Engineer: How does a binder grip a surface where acidic side chains, which are costly to take out of water, lie among amides and small nonpolar groups? That is the problem at this site on a putative redox protein from Clostridia, a regulator of disulfide bond formation. Our binder is a nanobody, numbered sequentially along the chain, as is the target.

The target sequence is: MRITVKHAGGMAFEGMGHSGESVKISSSTAVSEHLGASPMELVLMGVAGCSGIDIVSILEKMRVNYEKFEIYVDGQRAEEHPKVFTDIQVVYQFWGNDLPEEKISRAIELSFNKYCSVIHTVNKVAQVSYKYEVHSQNS

The starting nanobody is: QVQLQESGGGLVQAGGSLRLSCAASGNISGINRMGWYRQAPGKEREFVAGIGKRHINYADSVKGRFTISRDNAKNTVYLQMNSLKPEDTAVYYCAAREFLKPWSYWGQGTQVTVSS

Modelled complex:
Amino acid sequence: MRITVKHAGGMAFEGMGHSGESVKISSSTAVSEHLGASPMELVLMGVAGCSGIDIVSILEKMRVNYEKFEIYVDGQRAEEHPKVFTDIQVVYQFWGNDLPEEKISRAIELSFNKYCSVIHTVNKVAQVSYKYEVHSQNS
Amino acid sequence: QVQLQESGGGLVQAGGSLRLSCAASGNISGINRMGWYRQAPGKEREFVAGIGKRHINYADSVKGRFTISRDNAKNTVYLQMNSLKPEDTAVYYCAAREFLKPWSYWGQGTQVTVSS
């Protein structure tokens, strides 16, 4: 697997995946010139995206219909440079009517514990944990 | 209520070793990391070492000389300090934090003095 990241002037970069889709990358400290996600945010987005794709695929096979699916990822960093993530928490959130929590929990467990390669890449350094929340539209 | 109690400080010659202990008690279920800070006279309190369920981290000034470890059965964290230098002279504080919160639980401190 190869990707290309090009310097785009100042503290900005543009990354290109195999599909030709681009991602804007910029320093978190250049607020007035901030046009993209920071590198550490991209790591957290990779965690969410990788596990989210697994979960969507698994729930489709289980015939679970939800109205909305969102993922929050929080990372805590070390005090010393290079200030790596020490702990990461993933919160999977679902909205819908009469959602089957057992199937949702199982799909999350399968991705988190087995299939998500990004989680299993970063969990060699950081403690990665999760929670999930199921919200009823009628509540 | 989280209570942290340090022990093991003292006077030691340069090149020597000391082991600090910190026992945690009270409502510790929310604590995700424990560690050590130190404060030398006239200086600000600085990070020394931290330990959580997965990740261990050290200040650059102590890497390779200090080792942090944990006994989960005793809720106790240890700091093994080897190859001590006069610059390591400080009050050493045990500290604890919850996820995404600052280091907000502190022990009383234990004095470490390294003579040349």
């Amino acid at each position: 697997m190869r990707i290309t990241v090009k310097h785009a002037g100042g503290m900005a970069f543009e990354g290109m995946g195999h599909s030709g889709e681009s991602v804007k990358i910029s320093s978190s400290t250049a607020v007035s010139e901030h046009l993209g996600a920071s590198p550490m945010e991209l790591v957290l987005m990779g965690v969410a995206g990788c596990s989210g794709i697994d979960i969507v695929s698994i729930l489709e096979k289980m015939r679970v219909n939800y109205e909305k699916f969102e993922i929050y990822v929080d990372g805590q960093r070390a005090e010393e440079h290079p200030k790596v993530f020490t702990d990461i928490q993933v919160v999977y959130q679902f909205w819908g009517n009469d959602l089957p929590e057992e199937k949702i929990s199982r799909a999350i467990e399968l991705s988190f514990n087995k299939y998500c390669s990004v989680i299993h890449t970063v969990n060699k350094v950081a403690q990665v944990s999760y929670k999930y929340e199921v919200h009823s539209q009628n509540s | 209520q989280v209570q942290l109690q340090e022990s093991g400080g003292g006077l030691v010659q340069a090149g020597g070793s000391l082991r600090l202990s910190c026992a945690a008690s009270g409502n510790i279920s929310g604590i995700n990391r424990m560690g050590w800070y130190r404060q030398a006279p006239g200086k600000e309190r600085e990070f020394v070492a931290g330990i959580g369920k997965r990740h261990i981290n050290y200040a650059d000034s102590v890497k390779g000389r200090f080792t942090i470890s944990r006994d989960n059965a005793k809720n106790t964290v240890y700091l093994q300090m080897n190859s001590l230098k006069p610059e390591d002279t400080a009050v050493y504080y045990c500290a604890a934090r919850e996820f995404l919160k600052p280091w907000s639980y502190w022990g009383q401190g234990t004095q470490v003095t390294v003579s040349s």

Analyst: All structures and outcomes here are a model's predictions, plausible but unconfirmed by measurement. The site spans target strands around Q76 and D87, a loop bearing E79 and E80, and the stretch from N123 to Q127. Each step alters the baseline, the best nanobody so far.

Engineer: We begin in CDR2, with K to I at position 53 and N to P at position 57. What happens?

Analyst: The modelled interaction gets much weaker, and the model cannot place the binder reliably. Binder K53 lay against target Q127, while binder N57 hydrogen-bonded to target E79 and E80. Proline lacks a hydrogen-bond donor and restricts the backbone, which may distort the loop, though the isoleucine could also be responsible. The start remains the baseline.

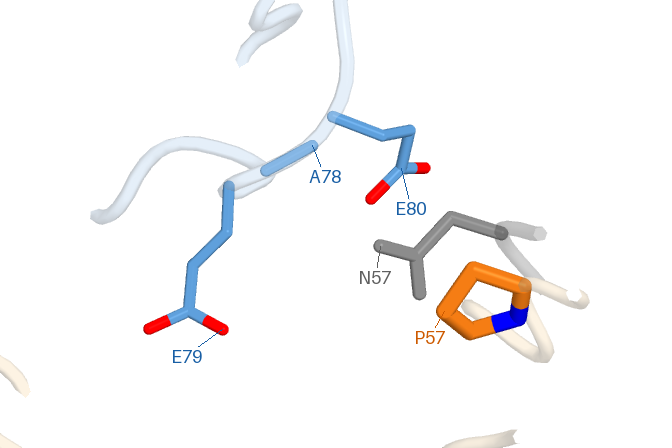
N to P at position 57 near target A78, E79 and E80, with the old side chain gray, the new one orange and target residues blue. Only one of the repeated predictions is pictured each time, with dashes for its possible hydrogen bonds; the text goes by what most predictions agree on, which may be fewer bonds.

Engineer: What about R to T at position 54 with F to K at position 99?

Analyst: This pair is predicted to bind far more weakly, with no dependable pose. Binder R54 hydrogen-bonded to the backbone of target N123, probably beyond threonine's reach. In CDR3, F99 rested across target D74, Q76, D87 and Q89. Lysine might seem suited to those acids, but it lacks the ring's broad face. Both changes are dropped.

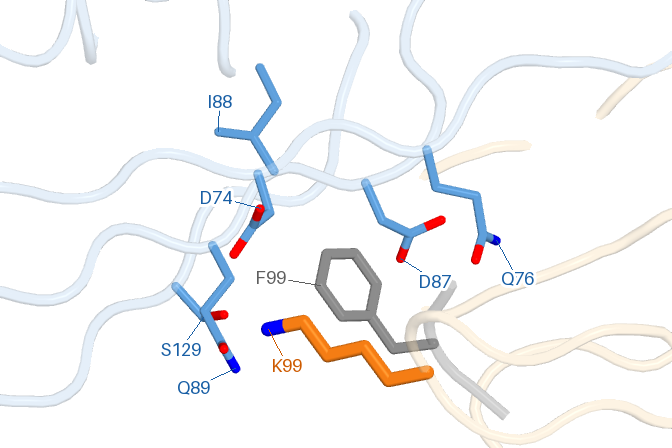
F to K at position 99, overlaid on the earlier pose, near target D74, Q76, D87 and Q89.

Engineer: And N to M at position 32, plus L to I at position 100?

Analyst: They are computed to be strongly unfavorable, leaving the binder's position uncertain. Methionine cannot reproduce the hydrogen bond from N32, in CDR1, to target D87. Binder L100 touched target D74 and Q76 and bonded to Q76 through its backbone. Isoleucine branches closer to the backbone and might disturb that fit. The baseline stands.

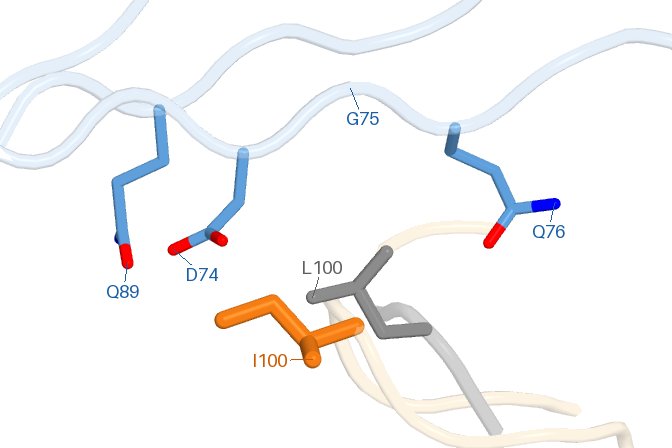
L to I at position 100, beside target D74, G75, Q76 and Q89.

Engineer: How does R to G at position 33 fare with F to W at position 99?

Analyst: Predicted binding falls sharply, and no convincing complex emerges. Glycine removes the salt bridge from binder R33 to target D87 and its contact with target T86. Tryptophan stays aromatic but may be too large for the space F99 filled. Their effects cannot be separated, and neither is kept.

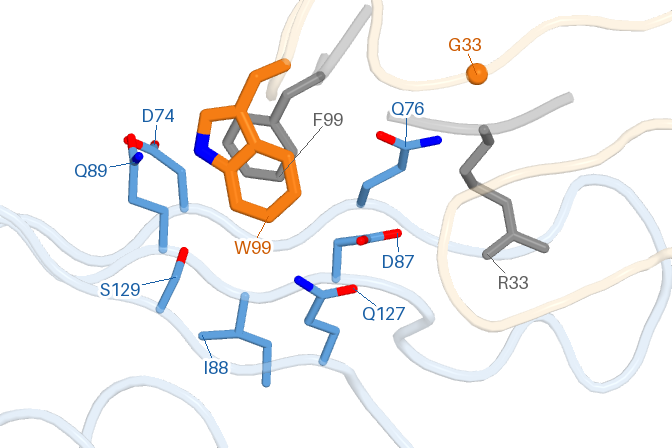
R to G at position 33 and F to W at position 99, with target D74, Q76, D87 and Q89.

Engineer: Suppose we take R to E at position 97 and F to L at position 99.

Analyst: The modelled interaction becomes much weaker, with no settled pose. Binder R97 formed a salt bridge with target E79, so glutamate would plausibly turn attraction into repulsion. Leucine keeps position 99 nonpolar but gives up the flat ring. We stay with the start.

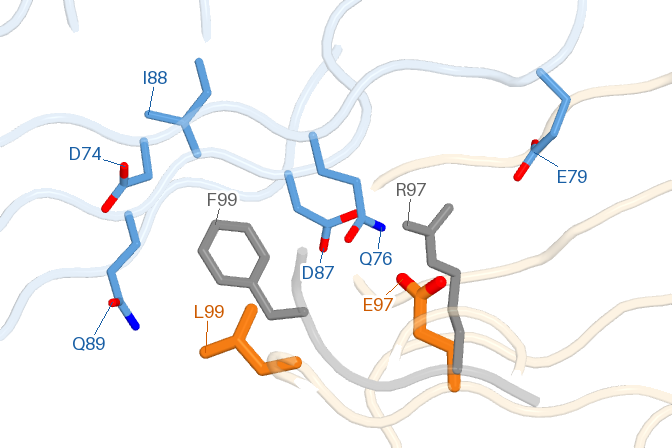
R to E at position 97 and F to L at position 99, overlaid on the earlier pose, near target Q76, E79 and D87.

Engineer: What follows from R to K at position 54 and Y to F at position 58?

Analyst: The design is predicted to bind more tightly. Binder K54 keeps arginine's hydrogen bond to the target N123 backbone and its contacts with target A126 and Q127, so a long donor of either kind seems to fit. Binder F58, like the tyrosine, only grazes target E80. Elsewhere, binder N32 gains a hydrogen bond to target Q76. That may help, but the local contacts do not explain the gain. Both changes enter the baseline.

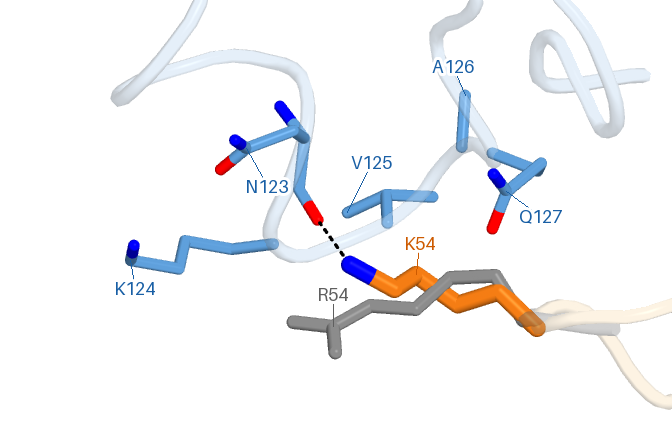
R to K at position 54, alongside target N123 through Q127.

Engineer: From there, what about F to W at position 58 and R to Y at position 97?

Analyst: The combination is computed to be highly unfavorable, and the pose becomes unreliable. Binder F58 hardly met the target, so I suspect position 97 more: tyrosine has no positive charge to offer target E79. A poor fit for tryptophan remains possible. Neither carries forward.

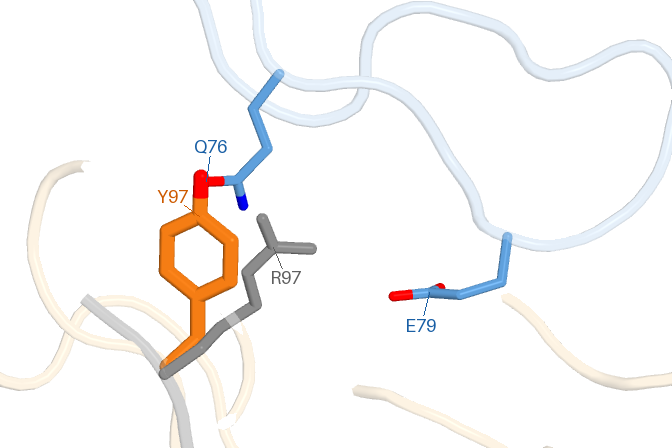
R to Y at position 97, overlaid on the earlier pose, near target Q76 and E79.

Engineer: And F to H at position 58 with F to N at position 99?

Analyst: Much weaker binding is predicted, without a trustworthy placement. Asparagine could in principle bond to the target's acids and amides, but covers less of them than binder F99 did. With position 58 so peripheral, losing the ring at 99 seems the likelier cause. The baseline holds.

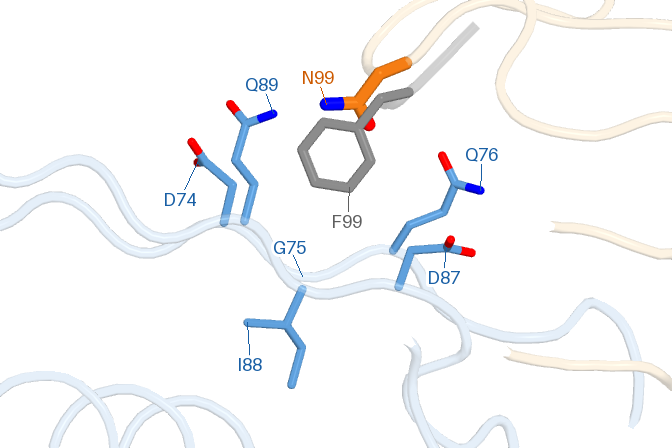
F to N at position 99, overlaid on the earlier pose, among target D74, Q76, D87 and Q89.

Engineer: What do N to R at position 57 and F to M at position 99 do?

Analyst: They make the modelled interaction far weaker, with no clear docking. Arginine's charge suits target E79 and E80, but it may not fit where binder N57 sat. Methionine offers a flexible nonpolar chain in place of a rigid ring, perhaps a poorer cover for the target strands. Both are discarded.

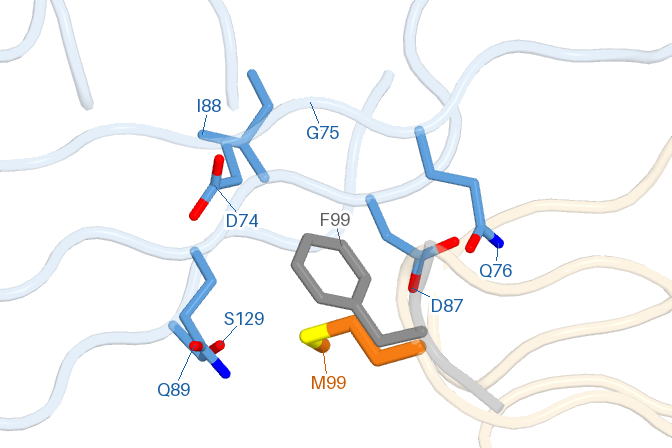
F to M at position 99, overlaid on the earlier pose, near target D74, Q76, D87 and Q89.

Engineer: Consider R to Y at position 97 with L to N at position 100.

Analyst: This variant is predicted to bind much more weakly, and its pose is unresolved. Tyrosine again forfeits the salt bridge to target E79. Asparagine could keep a backbone bond, but may not match leucine's nonpolar packing against target D74 and Q76. The baseline is unchanged.

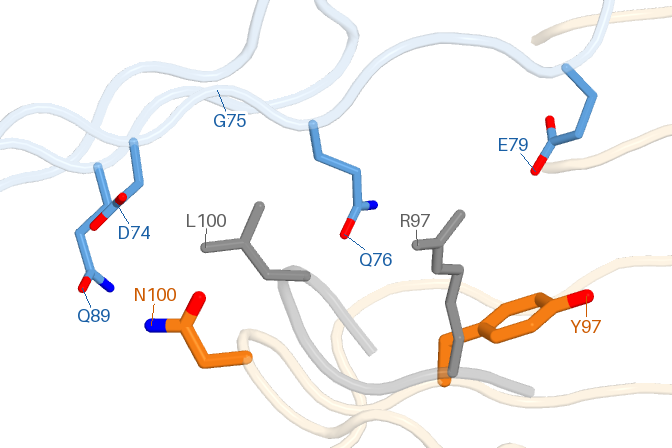
R to Y at position 97 and L to N at position 100, overlaid on the earlier pose, near target D74, Q76 and E79.

Engineer: How about R to M at position 33 and N to G at position 57?

Analyst: The modelled interaction gets stronger. Binder M33 gives up the salt bridge and only brushes target Q76 and D87, while G57 loses the bonds to target E79 and E80. Meanwhile, binder H55 gains contact with target A78 and a hydrogen bond to E80, releasing its bond to the target V125 backbone. Glycine may give CDR2 room to settle differently, though neither change is tested alone. Exposed polar contacts compete with water and can be worth less than they appear. This becomes the baseline.

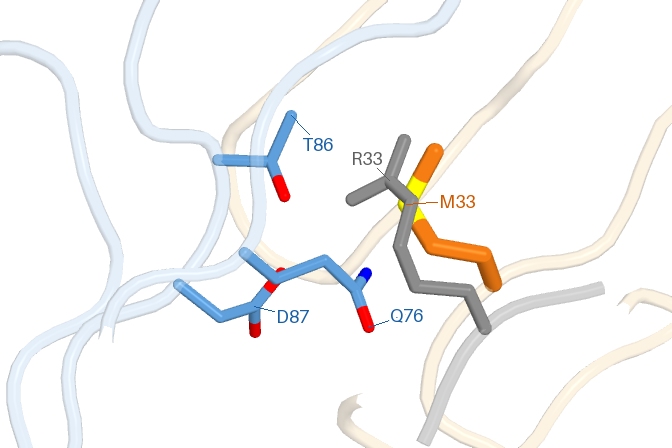
R to M at position 33, near target Q76, T86 and D87.

Engineer: What comes of R to D at position 97 and F to V at position 99?

Analyst: The result is computed to be very unfavorable, with no credible pose. In this baseline, binder R97 hydrogen-bonds to target Q76 as well as pairing with E79. Aspartate is short and carries the same charge as E79, while valine would cover little of the surface under binder F99. We keep neither.

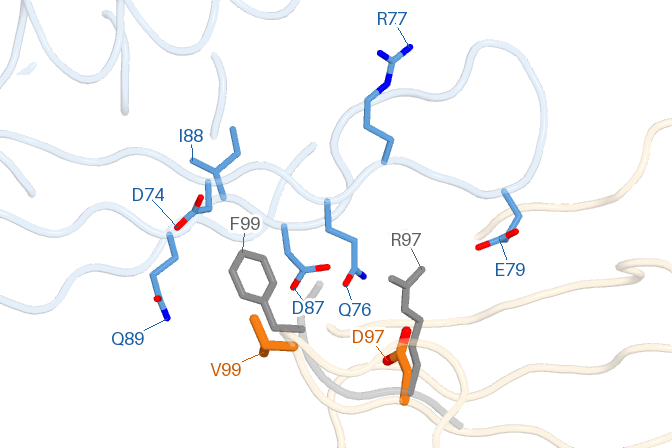
R to D at position 97 and F to V at position 99, overlaid on the earlier pose, near target Q76, E79 and D87.

Engineer: And H to Y at position 55 with F to Y at position 58?

Analyst: Predicted binding is far weaker, although a pose remains. Binder Y55 keeps histidine's contacts with target A78, T86 and E80 and adds V84, while Y58 still just skims E80. Elsewhere, binder M33 meets target T86, and R97 gains bonds to target T86 and D87. However, binder N32 loses its bond to target Q76, R97 stops packing against Q76, and K53 leaves target Q127. The larger ring may shift the binder away from more valuable contacts, or restoring Y58 may undo part of the earlier gain. The baseline stays.

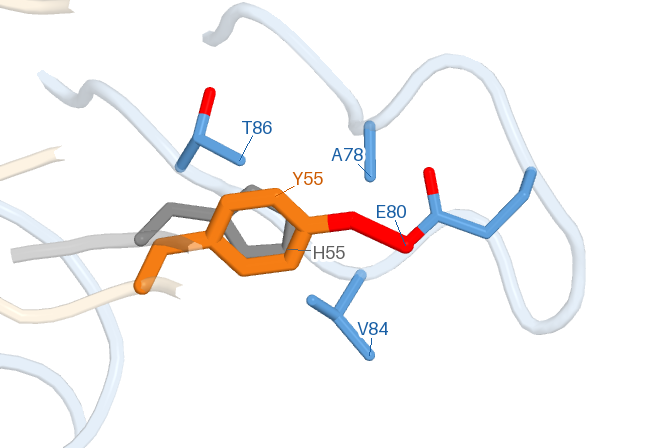
H to Y at position 55, near target A78, E80, V84 and T86.

Engineer: What about G to K at position 57 and F to K at position 99?

Analyst: The modelled interaction weakens greatly, and the binder finds no firm position. Added positive charge does not appear to be enough on this acidic surface. Lysine may crowd the space that binder G57 leaves near target E80, and the ring at 99 is lost again. Both are set aside.

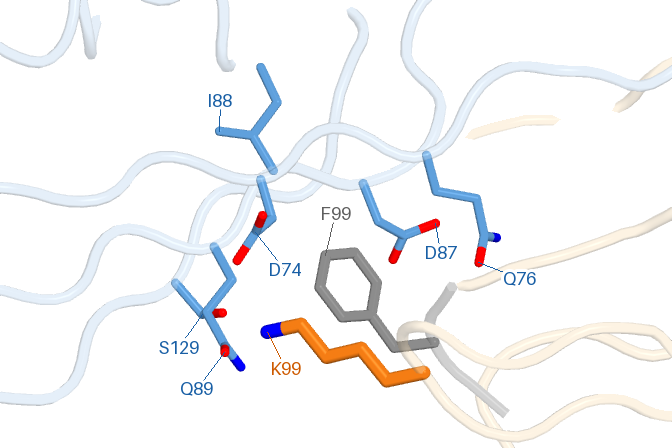
F to K at position 99, overlaid on the earlier pose, beside target D74, Q76, D87 and Q89.

Engineer: Take N to F at position 32 and R to Y at position 97.

Analyst: That pair is computed to be strongly unfavorable, with no reliable arrangement. Phenylalanine cannot make the hydrogen bonds from binder N32 to target Q76 and D87, and tyrosine removes the charge facing target E79. Either could account for it, and the baseline is retained.

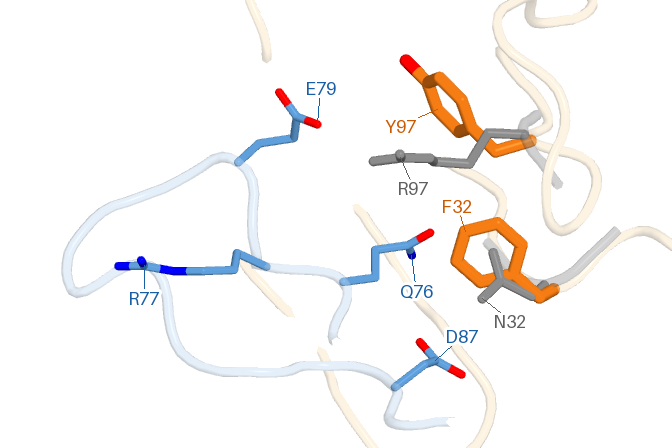
N to F at position 32 and R to Y at position 97, overlaid on the earlier pose, near target Q76, E79 and D87.

Engineer: And K to L at position 53 with G to R at position 57?

Analyst: It is predicted to bind far more weakly, again without a dependable pose. Leucine may lie less well against polar target Q127 than binder K53 did, and arginine brings bulk where glycine had none. Position 53 only ever changes alongside 57, so its own role stays uncertain. Neither change is adopted.

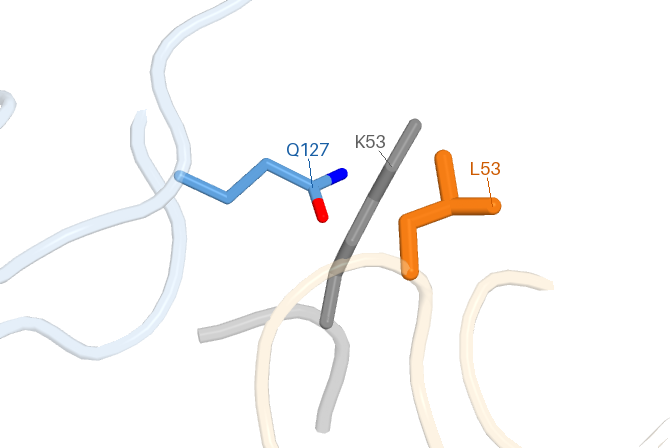
K to L at position 53, beside target Q127.

Engineer: Which design comes out best overall?

Analyst: The one combining R to M at position 33, R to K at position 54, N to G at position 57 and Y to F at position 58. It is predicted to bind much more tightly than the start, with moderate confidence in its interface.

Its sequence is: QVQLQESGGGLVQAGGSLRLSCAASGNISGINMMGWYRQAPGKEREFVAGIGKKHIGFADSVKGRFTISRDNAKNTVYLQMNSLKPEDTAVYYCAAREFLKPWSYWGQGTQVTVSS

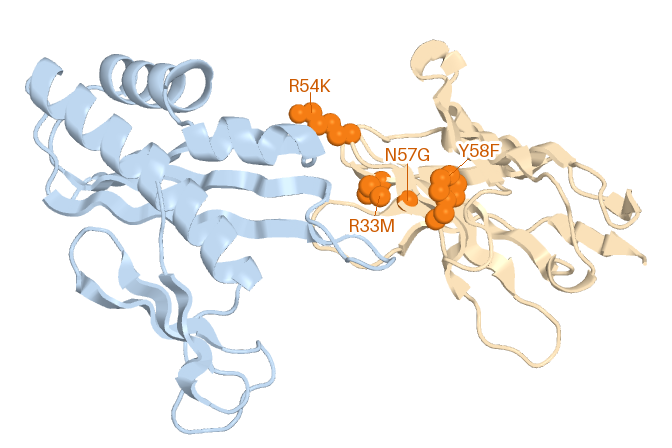
The whole final complex, with the target pale blue, the binder pale orange and side chains that differ from the start as orange spheres.

Engineer: So what does this target want from a binder?

Analyst: The predictions favor a CDR3 with arginine at 97 for target E79 and Q76, phenylalanine at 99 across the strands, and leucine at 100 against target D74 and Q76. Binder N32 supplies an amide for target Q76 and D87. In CDR2, they favor a long donor at 54 for the target N123 backbone, histidine at 55 for target E80, and lysine at 53 beside target Q127. Binder F47 and W103 also meet target E79, but are never varied.

Glycine at 57 with methionine at 33 is favored, so a salt bridge from 33 appears dispensable. Phenylalanine is the preferred residue at 58, for unclear reasons. The predictions argue against acids or tyrosine at 97, any tested replacement at 99, nonpolar residues at 32, tyrosine at 55, and proline or long basic chains at 57. Because every change comes paired with another, each of these preferences remains an inference.